Side-chain swaps in a nanobody against a putative HAD-superfamily hydrolase

Target, a putative HAD-superfamily hydrolase from Actinomycetota: MIRALLFDADGVLQWPTAGAIEAFTRLGEDRPGFVKDLLAEEATTMTGQVELVEVLQTVIERYRLTVSVEELIQIWYRIELREPMLEVVAEARAAGLKTALATNQQPYRGRWMQQNLPYADYFDELCYSFELGVAKPDPAYFTQIVTRLGVAPEEAVMIDDLPENIEAARSAGLHGIVHTPADDAVTIRRALGQLDVPGF

Starting nanobody (VHH): DVQLVESGGGLVQPGGSLRLSCAASESVLIFYNMAWYRQGPGEQRELVAVISKYGSTYYADSVKGRFTISRDNAKNMVYLLMSNLRPEDTAVYYCNRGRAGPWGQGTQVTVSS

The predicted pose of the binder on its target:
Amino acid sequence: MIRALLFDADGVLQWPTAGAIEAFTRLGEDRPGFVKDLLAEEATTMTGQVELVEVLQTVIERYRLTVSVEELIQIWYRIELREPMLEVVAEARAAGLKTALATNQQPYRGRWMQQNLPYADYFDELCYSFELGVAKPDPAYFTQIVTRLGVAPEEAVMIDDLPENIEAARSAGLHGIVHTPADDAVTIRRALGQLDVPGF
Amino acid sequence: DVQLVESGGGLVQPGGSLRLSCAASESVLIFYNMAWYRQGPGEQRELVAVISKYGSTYYADSVKGRFTISRDNAKNMVYLLMSNLRPEDTAVYYCNRGRAGPWGQGTQVTVSS
């Protein structure tokens, strides 16, 4: 019996605003490879062991940006919530399921989300990778979350838009749903019902 | 707004191949997970394949092993290489940048002997 749902943030419950995408694109004009390197360098910081400010300073110097590290970091705070998907989380809790936010975040964005977004009202556990010291797609990330929730791996479903994260969750014994941003809340409710999740 | 235009569909015999293309209006695809969907006559739109912004892929069971999604961010293109096509693959195919609607016109694939 399914007793817990784990939700990714980006691509499932939130996404960057159009303004955030435009800001990164503008910084990358006439700087081939900038966006790719920026995203790759940010990705190295998701376990909290590599300092974001240091890697970003290197990228700023390499590509001769005129913005400060602080200004660059602020772009990642431009987040749009997907309210219909948050309603799915609330429905799961009302049905007696345990719920966790399961997200890869570097410390600056993660702390900003904790302070400014309403996830504490929706989830029993907020599992930011920078705080756990382990990140998706490492199967240990999922094992740690189900332990915190007090459920067996096979009693949990991971919902994520990245296929590699779902593969990793399954390797840890969880069920998985690949939920792309193009899917709506009706689609996710149907997928949960097909797994016999209570309340769906 | 990023506009996506699908092309490359056509009439093909069973066992044949087609390569669908999805062109983006702006150089922003690197920020998006991209997907192909399809809709057969009288059917709901269904997910066919996903390619993440990091290059990992997912395929619906019905097409696994026969279809290959790929992306070329420098050319603002996403592709779906369809091999060993079957009559049940007949549908309008749509690409999407990971937001619910609006959907484009799509490209028709018809598999018929």

The site includes a largely hydrophobic helical patch (target Ile21, Phe24, Val35 and Leu39) facing the binder's CDR1, a polar stretch (target Asp161 to Glu164) meeting CDR1 and CDR2, and a loop (target Thr180 to Asp183) against the framework. CDR3 reaches target Trp15. Numbering is sequential along each chain and follows no antibody scheme, and residues are the binder's unless marked as the target's.

All structures and outcomes are computed predictions for the interface, not measurements. Each trial modifies the parent sequence, the best design so far.

In the first trial, the Gly98Leu variant is set against the parent sequence, and its predicted binding is inferior. Gly98 in CDR3 grazes target Trp15, Pro181 and Ala182, whereas the leucine variant cannot be placed reliably. There may be too little room for a side chain here.

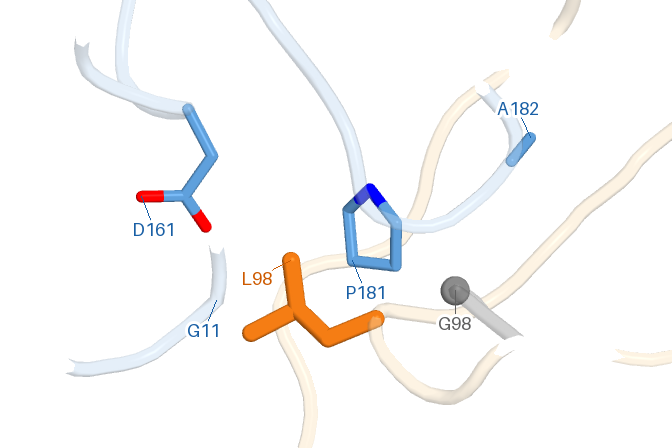
Gly98Leu near target Asp161, Pro181 and Ala182, with the old side chain gray, the new one orange and target residues blue. Dashes in these pictures mark polar contacts in a single prediction; the text goes by what most predictions agree on, which may be fewer bonds.

For the Val28Ile and Ser52Leu variant, predicted affinity declines. Val28 in CDR1 rests against target Ile21 and Thr25, and Ser52 in CDR2 brushes target Leu162. Both swaps add hydrophobic bulk, but the resulting complex is uncertain and neither can be blamed alone.

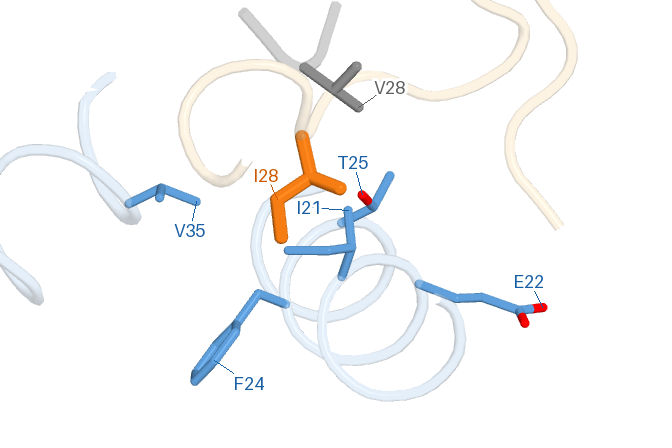
Val28Ile with target Ile21, Phe24 and Thr25.

With Arg99Phe and Ala100Gln in CDR3, modelled binding weakens. Arg99 lies against target Trp15 and forms a salt bridge with target Glu80, while Ala100 skims target Pro181 and Ala182. Phenylalanine cannot keep that bridge, but with paired swaps and no dependable binding mode, the cause is unresolved.

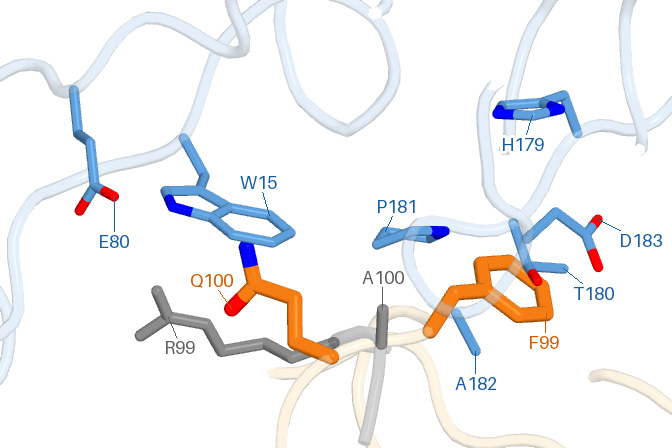
Arg99Phe and Ala100Gln laid onto the parent's pose, with target Trp15, Glu80, Pro181 and Ala182.

For the Phe31Trp variant, we would expect weaker binding than the parent's. Phe31 in CDR1 sits among target Ile21, Phe24 and Val35. Tryptophan leaves the placement in doubt, perhaps because its larger ring overfills this hydrophobic patch.

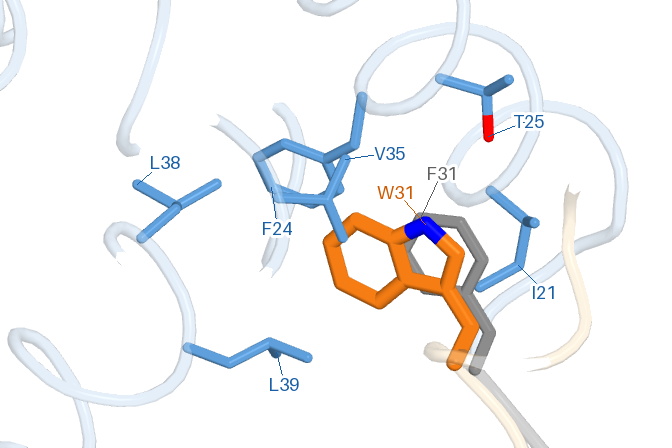
Phe31Trp with target Ile21, Phe24, Val35 and Leu39.

The variant combining Tyr32Thr and Ala100Ser is predicted to be inferior to the parent. Tyr32 in CDR1 only brushes target Ile21, and Ala100 is similarly peripheral. These light contacts do not explain why the variant lacks a clear binding mode.

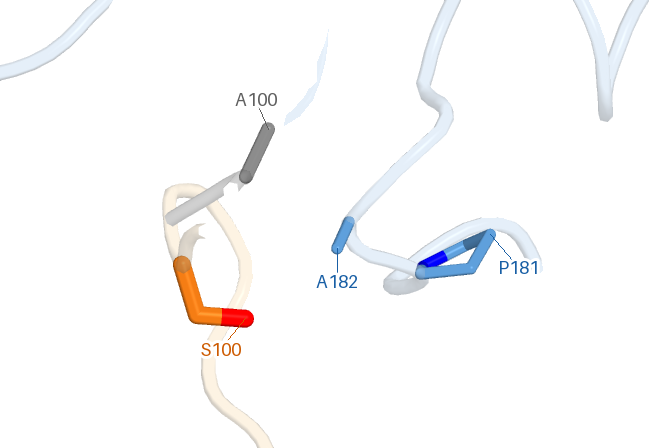
Ala100Ser with target Pro181 and Ala182.

For the Ile30Pro variant, computed affinity holds about steady. Ile30 in CDR1 leans on target Val35 and Lys36, whereas proline only skims target Val35 and Leu39. Val28 loses its packing with target Ile21 and Thr25, while Tyr32 gains packing with target Trp15, so the changes may offset each other. The parent sequence is retained.

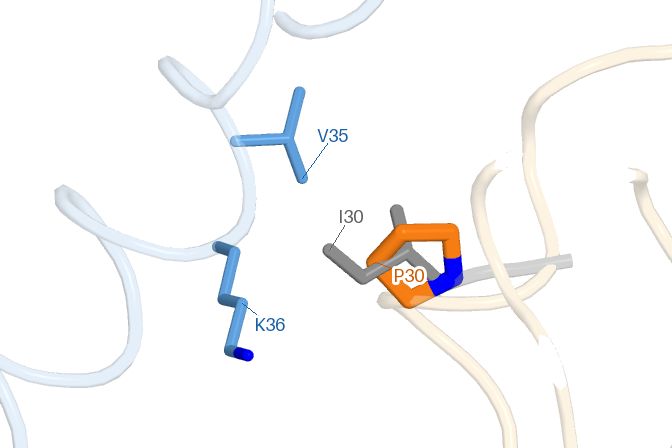
Ile30Pro with target Val35 and Lys36.

With Val50Gly, predicted binding weakens. Val50 in CDR2 makes only marginal contact with target Thr180, yet the glycine variant has no reliable placement. The valine may support the binder's own surface, where glycine would leave a gap.

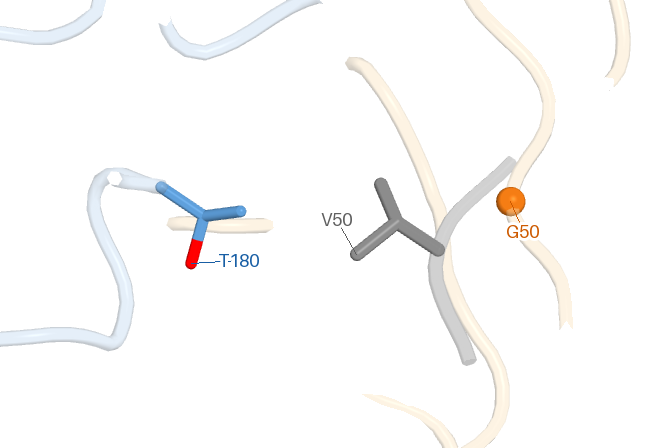
Val50Gly with target Thr180.

For the Tyr32Val variant, we would expect binding to fall below the parent's. The tyrosine's slight contact with target Ile21 gives way to an uncertain complex. As with threonine, a short branched side chain may be a poor substitute for the ring.

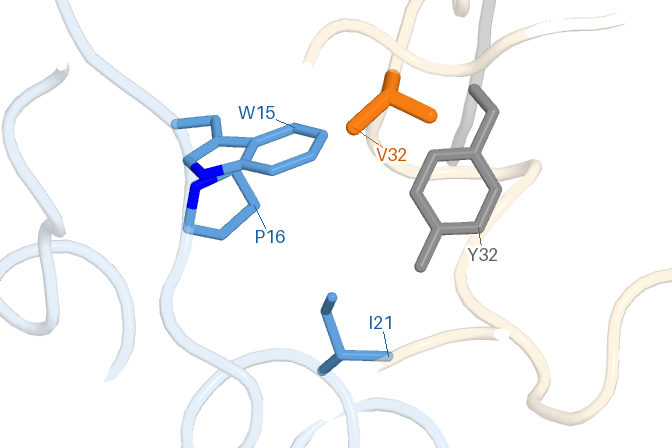
Tyr32Val with target Trp15, Pro16 and Ile21.

The Arg99Pro variant is set against the parent, and its predicted binding is superior. Proline keeps the contact with target Trp15, although the salt bridge to target Glu80 disappears and Val28 loses its packing with target Thr25. Proline rings sit well against aromatic side chains, and this one may also stiffen CDR3. The variant becomes the parent sequence.

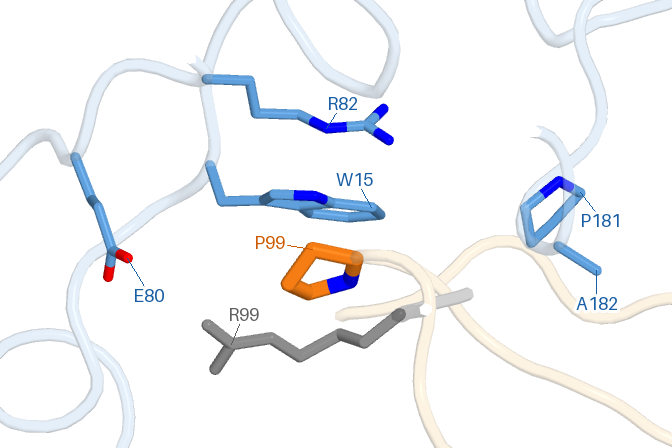
Arg99Pro with target Trp15, Glu80 and Arg82.

For the Ser56Tyr variant, predicted affinity declines sharply. Ser56 in CDR2 hydrogen-bonds to target Glu164, and the tyrosine variant cannot be positioned with confidence. Tyrosine also has a hydroxyl, but probably holds it too far out to preserve the bond.

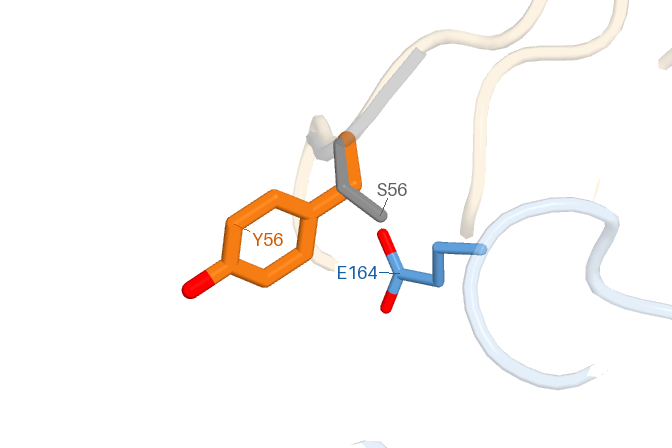
Ser56Tyr laid onto the parent's pose, with target Glu164.

With Gly98Val, modelled binding weakens greatly. The glycine lies just within reach of target Trp15 and Pro181, and valine, like leucine, leaves the complex ill-defined. The position may need glycine's small size or its backbone freedom.

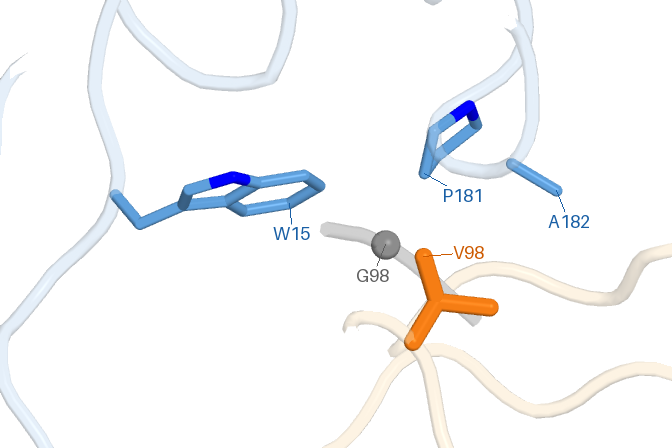
Gly98Val with target Trp15, Pro181 and Ala182.

For the Pro99Gly variant, we would expect much weaker binding than the parent's. Glycine removes the ring that meets target Trp15, and no trustworthy arrangement emerges. Lost packing and a looser loop could both contribute.

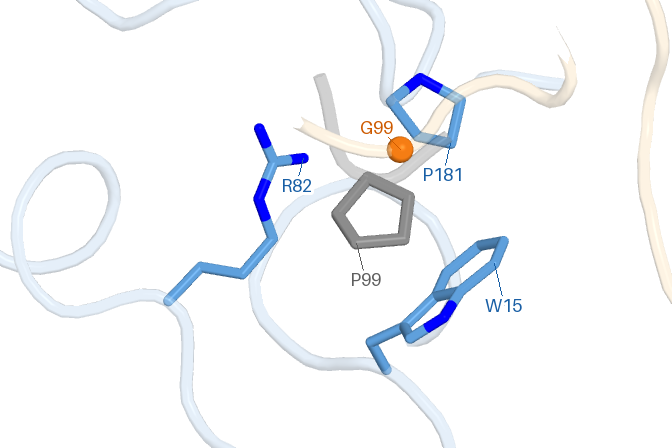
Pro99Gly with target Trp15, Arg82 and Pro181.

Set against the parent, the Tyr32Arg variant is predicted to be far inferior. Tyr32 now lies against target Trp15, while the arginine variant's placement is doubtful. Long, charged arginine fails to replace it, as did the shorter residues, suggesting that the aromatic ring matters.

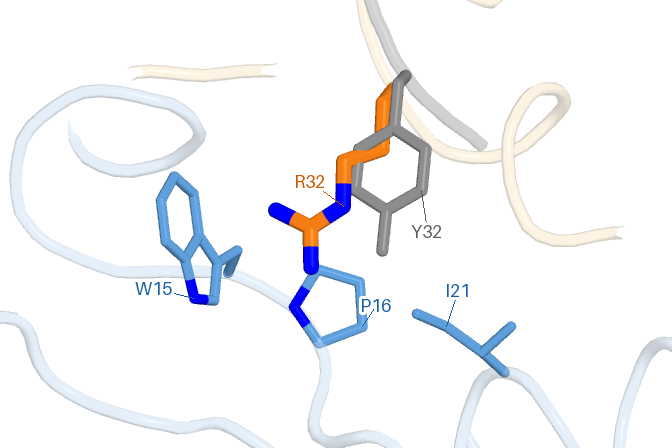
Tyr32Arg with target Trp15, Pro16 and Ile21.

For the Ile30Tyr and Gly98Met variant, computed affinity drops steeply. In the parent, Ile30 contacts target Lys36 and Gly98 grazes target Trp15 and Pro181; the variant's contacts cannot be established. The result fits the earlier losses at position 98, leaving the tyrosine's effect unknown.

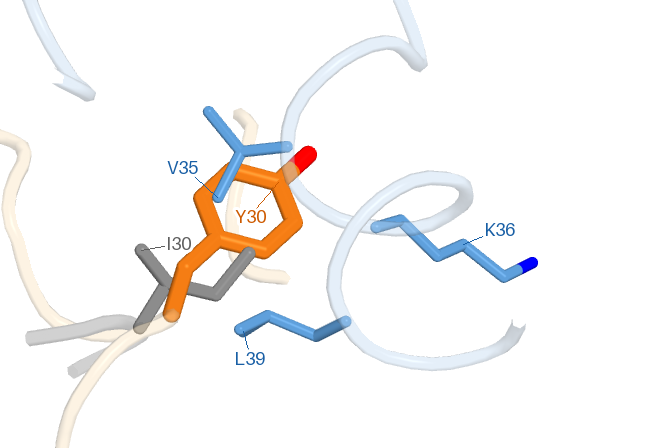
Ile30Tyr with target Val35, Lys36 and Leu39.

With Tyr54Arg and Ala100Asp, predicted binding improves greatly. Tyr54 in CDR2 has no persistent target contact, whereas arginine forms a salt bridge with target Glu164. Ala100 brushes target Arg82, Pro181 and Ala182, but aspartate holds no stable contact. Elsewhere, Asn33 and Tyr37 gain hydrogen bonds to the backbone of target Asp161 and Ala182, respectively, and Val50 settles against target Pro181. Charge pairing plausibly helps, but neither swap is tested alone. Both enter the parent sequence.

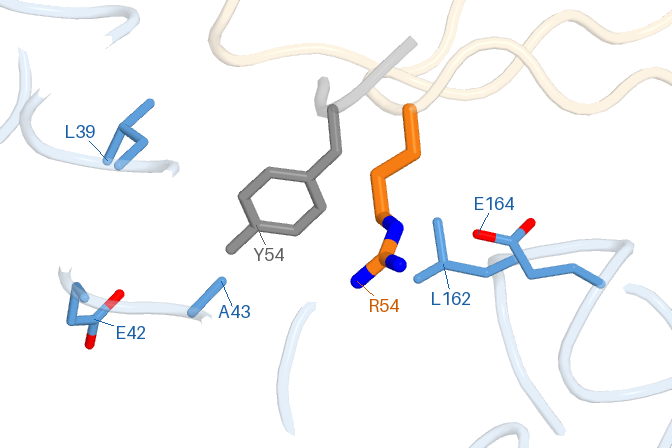
Tyr54Arg with target Glu42, Leu162 and Glu164.

For the Phe31Leu variant, we would expect binding far weaker than the parent's. Phe31 now contacts target Leu39 as well as target Ile21, Phe24 and Val35. Leucine gives no reliable complex; although hydrophobic, it may fill the patch less fully than a flat ring.

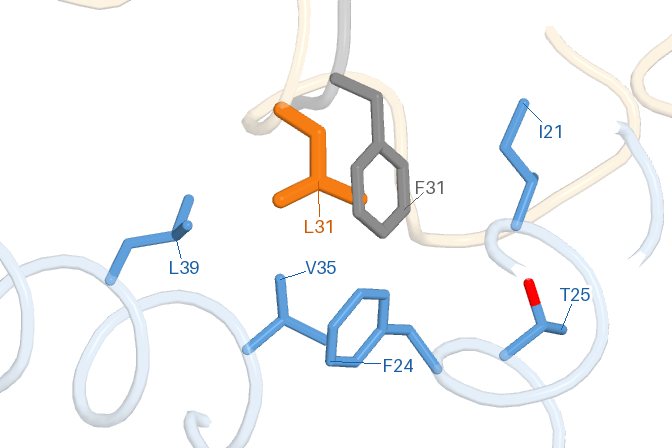
Phe31Leu with target Ile21, Phe24, Val35 and Leu39.

The variant combining Phe31Met and Tyr58Phe is predicted to bind far worse than the parent, and its placement is unresolved. Methionine replaces the ring in the hydrophobic patch, while Tyr58 in CDR2, which lies against target Pro163 and Val178, loses its hydroxyl. The other swaps at position 31 make methionine the likelier cause, though it is not isolated.

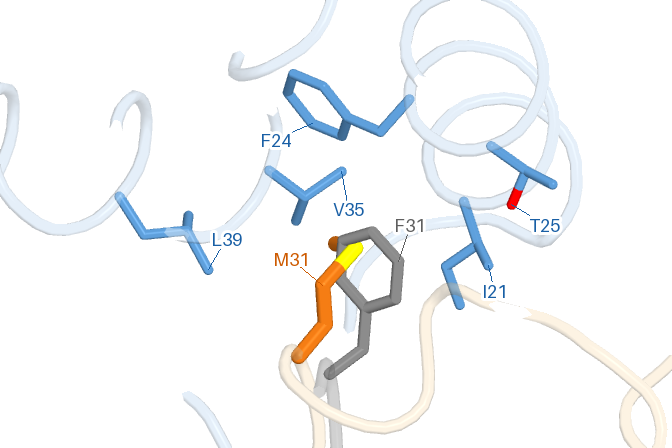
Phe31Met with target Ile21, Phe24, Val35 and Leu39.

For the Val28Glu variant, predicted affinity improves. Valine contacts target Ile21, whereas glutamate rests against target Thr25, and Asp100 gains a salt bridge with target Arg82. Glutamate forms no salt bridge with the target itself, so the benefit may come indirectly, through a small shift in how the binder sits. The swap is kept.

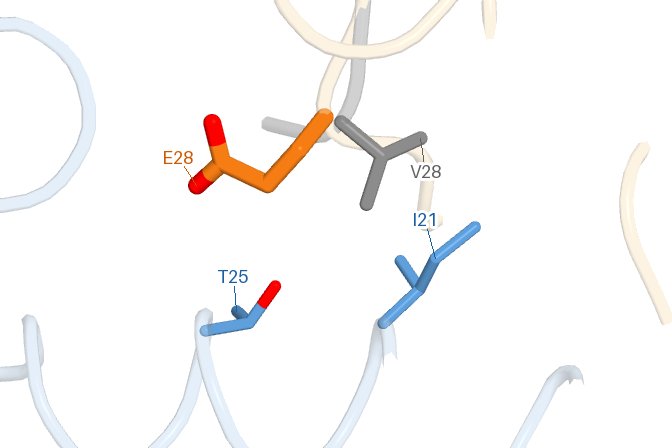
Val28Glu with target Ile21 and Thr25.

The best design carries Val28Glu, Tyr54Arg, Arg99Pro and Ala100Asp. It has a confidently modelled interface and is predicted to bind far better than the starting nanobody.

Final design: DVQLVESGGGLVQPGGSLRLSCAASESELIFYNMAWYRQGPGEQRELVAVISKRGSTYYADSVKGRFTISRDNAKNMVYLLMSNLRPEDTAVYYCNRGPDGPWGQGTQVTVSS

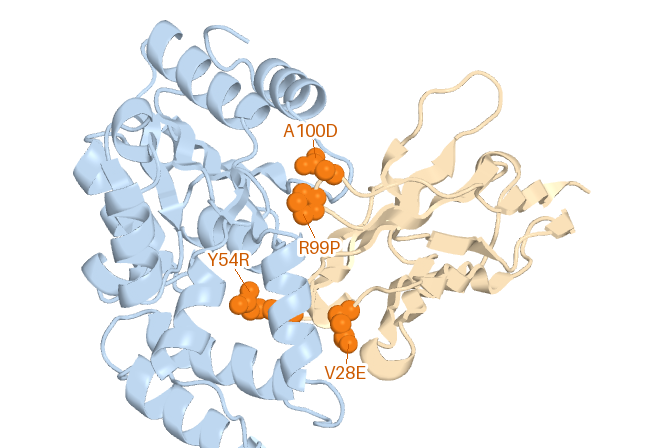
The whole final complex, with the target pale blue, the binder pale orange and side chains that differ from the start as orange spheres.

Against this target, the predictions favor Phe31 in the hydrophobic patch, with aromatic Tyr32 and compact, rigid Pro99 against target Trp15. They favor glycine at 98, valine at 50 beside target Thr180 and Pro181, and a small hydrogen-bonding serine at 56 facing target Glu164. Asn33 and Tyr37 supply further hydrogen bonds and Tyr58, Leu47 and Trp103 add packing, although none is varied alone.

Charged residues are favored at 28, 54 and 100, where Glu28 meets target Thr25 and Asp100 pairs with target Arg82. Arg54 is supported only together with Asp100, and its salt bridge is not among the final model's steady contacts. Position 30 accepts isoleucine or, in the starting background, proline. The predictions argue against larger or nonaromatic replacements for Phe31, removing the ring at 32, adding a side chain at 98, bulk at 56, and glycine at 50 or 99.